Designing a nanobody against a Bifidobacteriaceae toxin

The target is a toxin from Bifidobacteriaceae, or possibly a single domain of it.

Target sequence: MDQYEEPIILPSALKHGVSENDILHAYRESRGPVYVNYDRDPPTIMYVGPGVSGAVWYEIGTARRRGFPQELIVHAMKARKGYLEKEGLK

The binder is a nanobody that starts out as: QVQLVESGGGLVQAGGSLRLSCVVSGSVFTILVMGWYRQAPGKQRELVAAIVSSGLIHYVDSVKGRFTISKDNAKKTVYLQMNSLKPEDTADYFCNLLIDGGGVESVWGQGTQVTVSS

Here is the predicted structure of the unmutated complex.
Amino acid sequence: MDQYEEPIILPSALKHGVSENDILHAYRESRGPVYVNYDRDPPTIMYVGPGVSGAVWYEIGTARRRGFPQELIVHAMKARKGYLEKEGLK
Amino acid sequence: QVQLVESGGGLVQAGGSLRLSCVVSGSVFTILVMGWYRQAPGKQRELVAAIVSSGLIHYVDSVKGRFTISKDNAKKTVYLQMNSLKPEDTADYFCNLLIDGGGVESVWGQGTQVTVSS
Repeated sequence: MDQYEEPIILPSALKHGVSENDILHAYRESRGPVYVNYDRDPPTIMYVGPGVSGAVWYEIGTARRRGFPQELIVHAMKARKGYLEKEGLK
Repeated sequence: QVQLVESGGGLVQAGGSLRLSCVVSGSVFTILVMGWYRQAPGKQRELVAAIVSSGLIHYVDSVKGRFTISKDNAKKTVYLQMNSLKPEDTADYFCNLLIDGGGVESVWGQGTQVTVSS
């Protein structure tokens, strides 16, 4: 049985105007990781995924604090071309 | 720049109470998560309690019902009320913020020692 706690969308993920519905859809349908920023504490793990319509792809940055049960979505915006190319997307 | 200063630690008998404070100073942009962590000698630092900016609160199971995290935005202070203290709560307690100040980053205090004697 696949049980997920819903991720927490932080205000930092909302600052580029991506809707929460698009963020969550992109998170659930994500591909990657395409990049990991180990210079953060906790590290930021970057994925790409489609929005609700399927027409727009987003990059989603996540973080998980040790002991904290929910994944944090710390970043979201339209996906950079390089990240899409890593997953074979245009 | 953001600095965190913890206070309120000390020596206390088992069953006793302490209230930890963490004063946030400097330029603060957006606080995303506020938390208390602890580290006992020879162990890894572990989460005790956190408040997410949405108001969601999380506690590690071992402190549920005994500890209460809270905040005072006017004083830029985060609190940890610790009741029914046990010797296993003995540790260095650290305040942590996850902030967004042009990038998302973690900020730590220097810690305050809590020692619980039996």

Numbering runs sequentially along each chain and follows no antibody scheme. All structures and binding outcomes here are computed predictions, and none has been measured experimentally.

The site on the toxin takes in Ile8 and Leu10, a helix carrying Pro11, Ser12 and Lys15, a loop from Arg40 to Pro42, and another from Arg65 to Pro69. Strand residues Thr44, Leu72 and Val74 complete it. Each variant is built on the best design so far, the parent, and compared with it.

The first variant pairs p.Leu32Lys with p.Val33Leu in CDR1. Leu32 rests against the toxin's Leu10 and Pro11, while Val33 has no consistent contact. Predicted affinity is lower, and the starting design stays as parent. No reliable pose emerges. A charge may sit badly on that nonpolar patch, but the two mutations cannot be separated.

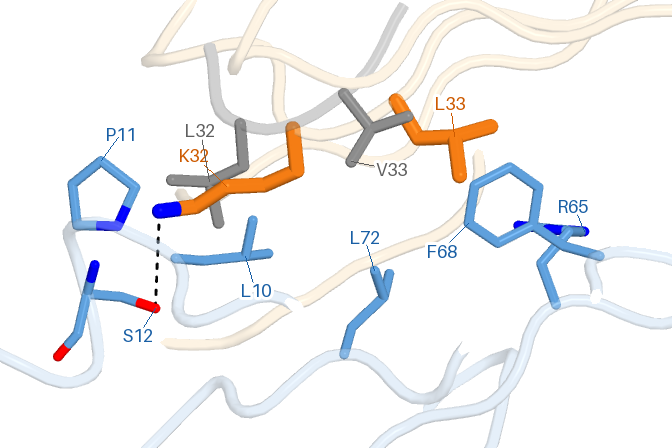
The mutations p.Leu32Lys and p.Val33Leu near toxin Leu10, Pro11 and Arg65, with old side chains in gray, new ones in orange and target residues in blue. Each close-up shows one of several predicted models, with close polar atoms joined by dashes; some don't hold up in repeat predictions, and the text doesn't count them.

In CDR2, p.Ser54Thr changes a residue that makes no lasting contact with the toxin. It is predicted to be tolerated, without gain, and is not kept. The threonine only grazes toxin Ile8 and Ile9, so its extra methyl probably finds little to bury.

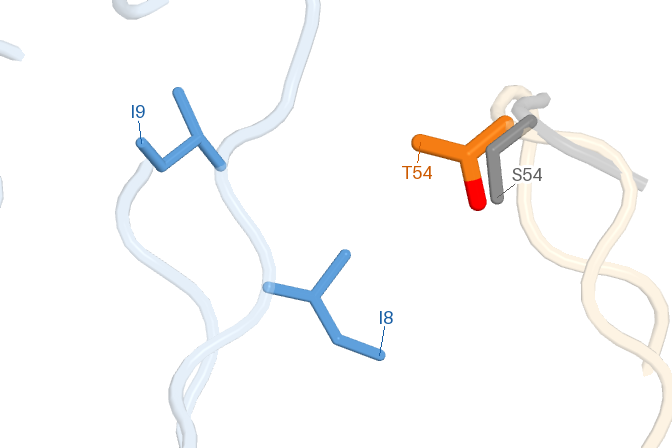
The mutation p.Ser54Thr beside toxin Ile8 and Ile9.

Next, p.Val104Ile enlarges a CDR3 residue that leans on toxin Val74. Predicted affinity is essentially unchanged, and the parent stands. Isoleucine keeps that contact and adds a backbone hydrogen bond to toxin Arg40, while binder Ser106 loses its bond to Arg65. Either branched hydrophobe seems to serve.

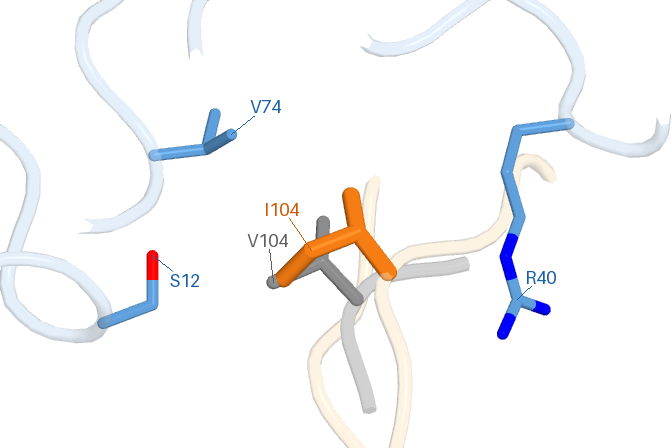
The mutation p.Val104Ile with toxin Val74, Arg40 and Ser12.

The following variant combines p.Leu32Glu, at the residue lying on toxin Leu10 and Pro11, with p.Gly101Arg, at a CDR3 glycine with no regular contact. Predicted affinity is higher, and this becomes the parent. Glu32 retains the packing and hydrogen bonds to both the side chain and backbone of toxin Ser12. That serine lies near the start of a helix, where exposed amides typically welcome a carboxylate. Arg101 merely brushes toxin Arg40, but CDR3 engages further: Leu98 meets Arg65, the Gly102 backbone bonds to Arg40, and Glu105 forms a salt bridge with Arg40. Either mutation, or both, could account for the gain.

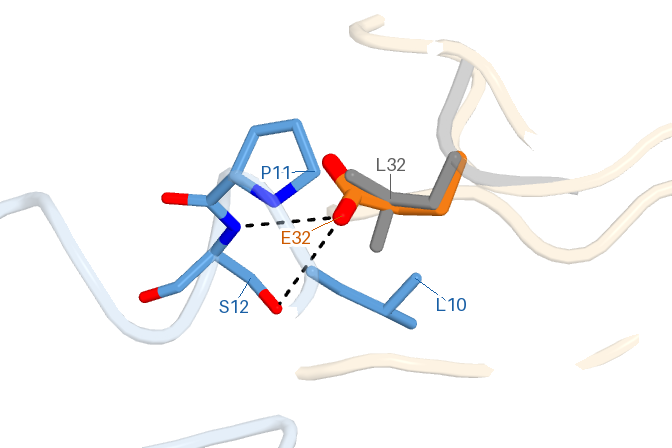
The mutation p.Leu32Glu against toxin Leu10, Pro11 and Ser12.

With p.Glu32Trp, an indole replaces the glutamate that covers toxin Leu10 and Pro11 and bonds to Ser12. This is predicted to be severely damaging, so Glu32 stays. The complex can no longer be modelled with confidence. Tryptophan cannot accept those hydrogen bonds and may also be too bulky.

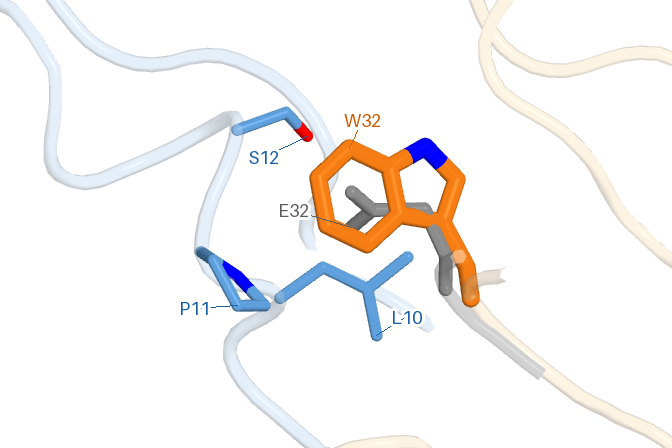
The mutation p.Glu32Trp near toxin Leu10, Pro11 and Ser12.

Two acidic residues change together in p.Glu32Thr and p.Asp100Val. Glu32 bonds to toxin Ser12, while Asp100 in CDR3 touches Ser12 and forms a salt bridge with Lys15. Predicted affinity is much lower, and the pair is dropped. There is no dependable pose to inspect. Removing both carboxylates facing the helix is a plausible cause, though each one's share is unknown.

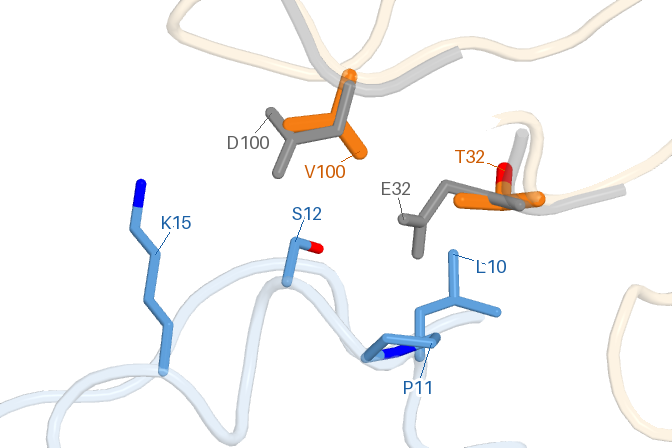
The mutations p.Glu32Thr and p.Asp100Val with toxin Leu10, Pro11, Ser12 and Lys15.

Another variant joins p.Glu32Tyr, again at the partner of toxin Ser12, to p.Val52Ile, at a CDR2 residue lying on toxin Ile8. The combination is expected to hurt badly and is discarded. Tyr32 still packs against Leu10, Pro11 and Ser12 but makes no hydrogen bonds there, and binder Asp100 slips off Ser12. Ile52 touches both Ile8 and Phe68. Packing alone appears a poor substitute for the glutamate's bonds, although the isoleucine may contribute to the loss.

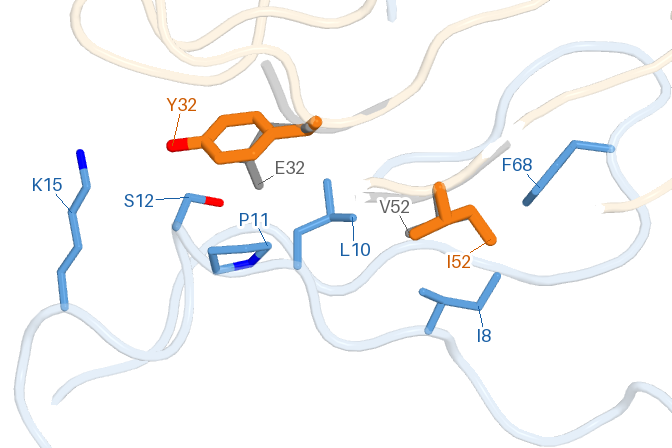
The mutations p.Glu32Tyr and p.Val52Ile with toxin Ile8, Leu10, Pro11, Ser12 and Phe68.

One position along in CDR1, p.Val33Ser alters a residue that, in the current parent, contacts toxin Leu10. The change is predicted to be advantageous and is carried forward. Ser33 hydrogen bonds to toxin Arg65, and binder Asn96 gains a backbone bond to the same arginine. A small hydroxyl probably suits the neighborhood of a guanidinium group better than valine's methyls do.

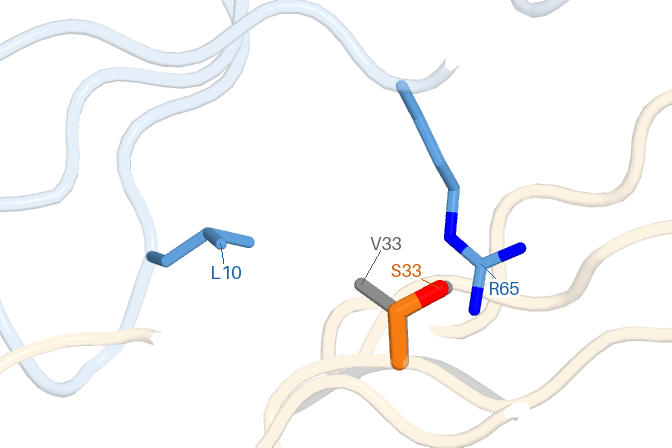
The mutation p.Val33Ser with toxin Leu10 and Arg65.

In CDR3, p.Leu98Tyr puts a phenol in place of the leucine lying against toxin Arg65. Predicted affinity falls steeply, and leucine is retained. Tyr98 actually reaches more of the toxin, touching Pro42, Arg65 and Leu72 and bonding to the Arg65 backbone. However, binder Asn96 loses its backbone bond to Arg65, and Ser106 no longer packs on Asp41. The ring may win its contacts by displacing its neighbors.

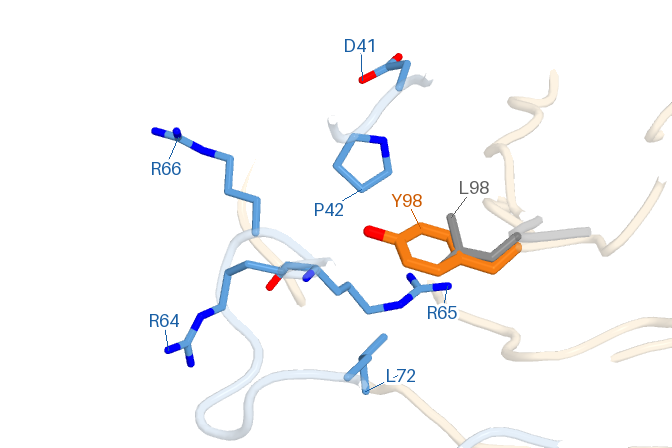
The mutation p.Leu98Tyr among toxin Asp41, Pro42, Arg65 and Leu72.

The mutation p.Gly102Phe adds a large side chain to a CDR3 residue whose backbone bonds to toxin Arg40. It is predicted to be neutral, leaving the parent in place. The backbone bond survives and the ring makes no contact, presumably because it points away from the toxin.

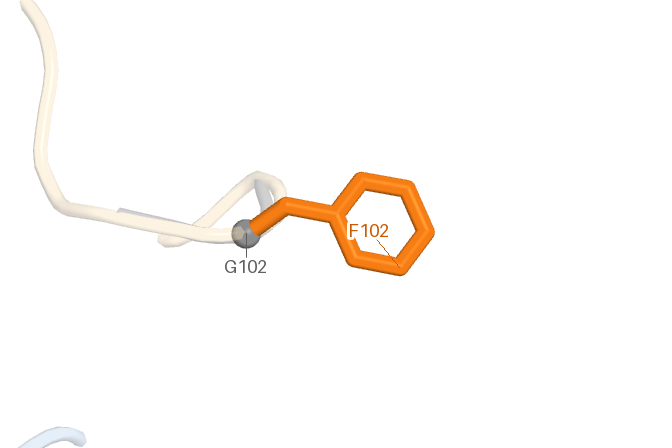
The mutation p.Gly102Phe, with no toxin residue close enough to be drawn.

Then p.Asp100Ser and p.Gly102Thr together alter the salt bridge partner of toxin Lys15 and the glycine bonded to Arg40. Predicted affinity is far lower, and neither is adopted. Both new residues only skim their former partners, and binder Glu32 loses a hydrogen bond to Ser12. Since position 102 accepts phenylalanine, suspicion falls on the missing aspartate, but a beta-branched threonine could distort the loop in its own way.

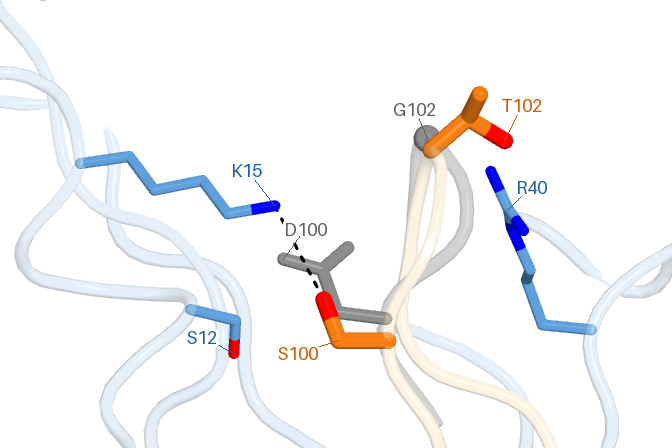
The mutations p.Asp100Ser and p.Gly102Thr near toxin Ser12, Lys15 and Arg40.

Further along CDR3, p.Ser106His replaces a serine that sits against toxin Asp41 and bonds to its backbone through both main chain and hydroxyl. This is expected to hurt, and the serine stays. Histidine preserves the main-chain bond and extends to Pro42 and Arg65, but the hydroxyl's bond is gone, as is the backbone bond from binder Asn96 to Arg65. A small polar group seems the better fit in this corner.

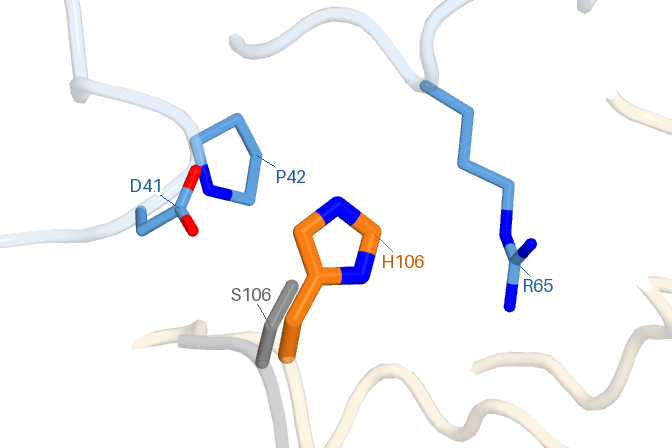
The mutation p.Ser106His with toxin Asp41, Pro42 and Arg65.

With p.Leu97Asn, a CDR3 residue that scarcely reaches toxin Arg65 turns polar. Predicted affinity holds about level, and the parent is unchanged. Asparagine is just as peripheral, which suggests that this side chain does little at the interface.

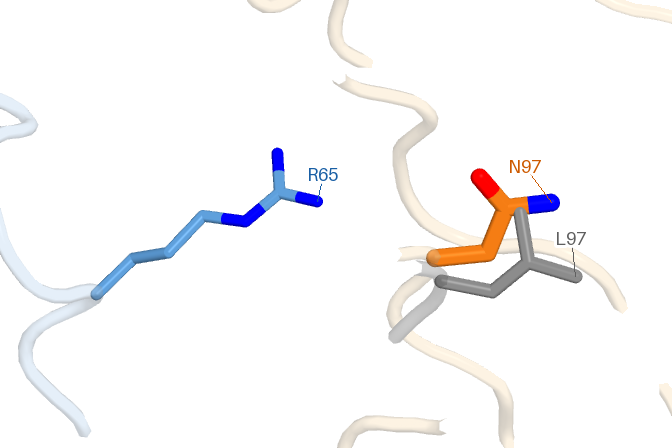
The mutation p.Leu97Asn near toxin Arg65.

Its neighbor is changed by p.Asn96Lys, where the asparagine bonds to toxin Arg65 through both side chain and backbone. The mutation is predicted to be highly damaging and is rejected. No trustworthy pose results. Lysine would remove a side-chain hydrogen bond acceptor and bring a positive charge up to the arginine, a likely source of repulsion.

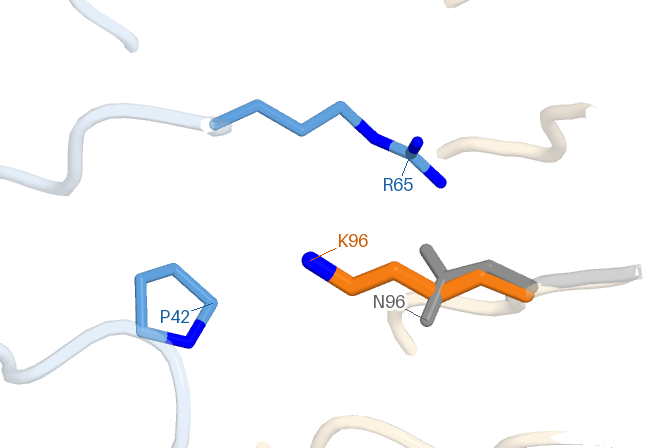
The mutation p.Asn96Lys, laid onto the parent's pose, with toxin Pro42 and Arg65.

Back in CDR2, p.Leu56Met substitutes for a leucine in contact with toxin Ile8. The swap is predicted to be tolerated but no improvement, so Leu56 remains. Methionine spreads over Tyr4, Ile8, Phe68 and Gln70. The wider contact does not explain the flat outcome, unless the side chain's flexibility offsets it.

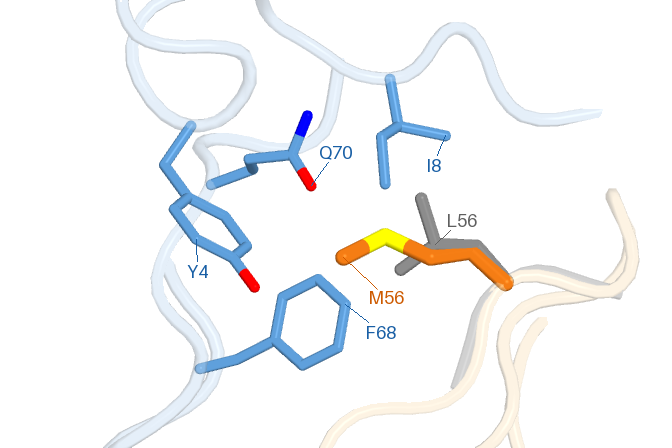
The mutation p.Leu56Met with toxin Tyr4, Ile8, Phe68 and Gln70.

At the end of CDR1, p.Gly35Trp places the largest side chain where glycine hardly reaches toxin Arg65. It is expected to help, and the variant becomes the parent. Trp35 packs against Arg65 and Phe68, plausibly filling a gap and offering an aromatic face to the cation and the ring. That apparently outweighs the loss of binder Ala50's contact with Phe68, Ser53's with Pro11, and Asn96's backbone bond to Arg65.

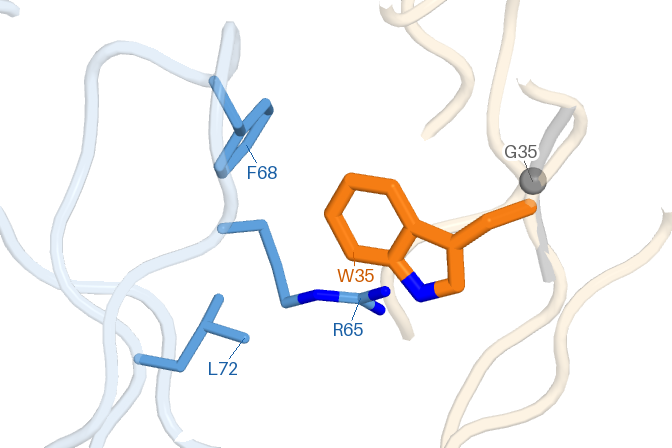
The mutation p.Gly35Trp with toxin Arg65, Phe68 and Leu72.

At the same position, p.Trp35Leu trades the indole lying on toxin Arg65 and Phe68 for a smaller aliphatic group. Predicted affinity drops sharply, and tryptophan is kept. Like glycine, leucine makes only glancing contact with Arg65, and the return of the Ala50 and Ser53 contacts does not compensate. The position seems to need the reach or aromatic character of the indole.

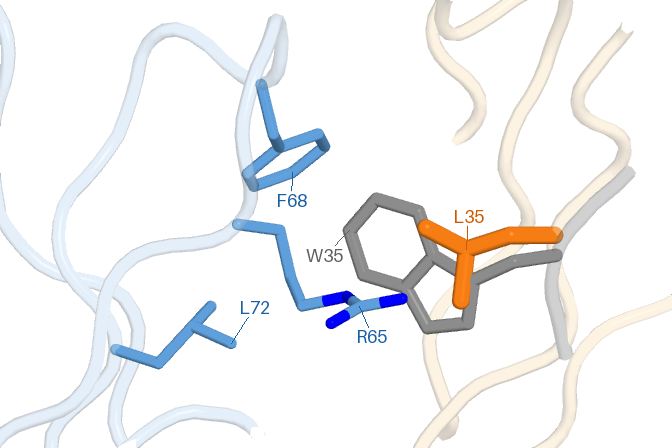
The mutation p.Trp35Leu with toxin Arg65, Phe68 and Leu72.

The mutation p.Glu32Lys reverses the charge of the residue that packs on toxin Leu10 and Pro11 and bonds to Ser12. Predicted affinity is lower, so the parent stands. Lys32 touches only Pro11, and the bonds to Ser12 vanish. A cation is probably a poor match for the start of this helix, especially with toxin Lys15 nearby.

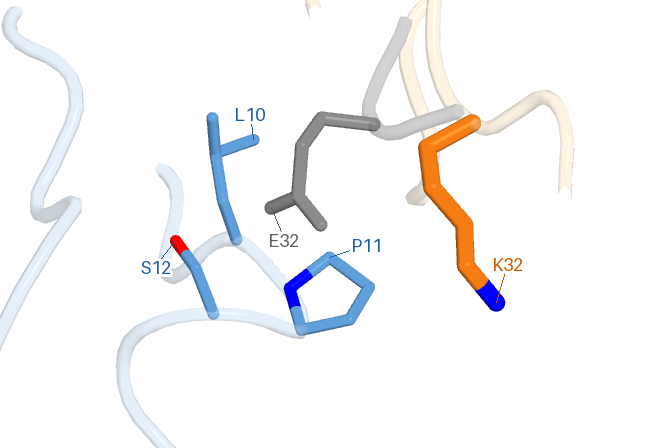
The mutation p.Glu32Lys near toxin Leu10, Pro11 and Ser12.

The best design overall carries p.Leu32Glu, p.Val33Ser, p.Gly35Trp and p.Gly101Arg. Its predicted affinity is much higher than the starting nanobody's, and its interface is modelled with confidence.

Final sequence: QVQLVESGGGLVQAGGSLRLSCVVSGSVFTIESMWWYRQAPGKQRELVAAIVSSGLIHYVDSVKGRFTISKDNAKKTVYLQMNSLKPEDTADYFCNLLIDRGGVESVWGQGTQVTVSS

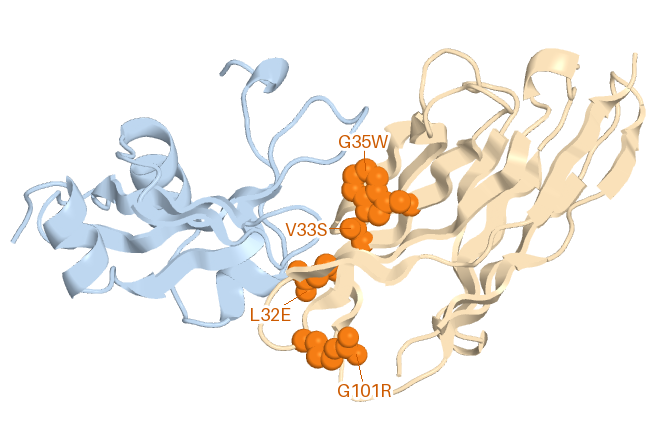
The whole final complex, with the toxin in pale blue, the nanobody in pale orange and side chains that differ from the start as orange spheres.

The predictions favor a binder that meets the toxin's helix with acidic side chains: Glu32 to bond with Ser12 while covering Leu10 and Pro11, and Asp100 to pair with Lys15, although the aspartate is never changed on its own. Around toxin Arg65 they favor an aromatic Trp35 that also reaches Phe68, a hydrogen bond acceptor in Asn96, and a modest hydrophobe in Leu98. Serine is preferred to valine at binder position 33, even though its bond to Arg65 is not a steady feature of the final model.

On the toxin's Arg40 loop, the modelled interface uses the Gly102 backbone and the Glu105 carboxylate for Arg40, and the small Ser106 for Asp41. Binder Leu47, Val52, Leu56 and His58 cover the largely nonpolar surface from Ile8 across to Phe68 and Pro69, Tyr37 bonds to the Arg66 backbone, and Val104 rests on Val74. Binder positions 54, 56, 97, 102 and 104 each accept a substitution with little predicted effect.

The predictions argue against lysine at binder positions 32 and 96, bulky rings at 32, 98 and 106, and a smaller side chain at 35. Extra packing is not expected to pay when it comes at the cost of hydrogen bonds to the toxin's Ser12 or Asp41.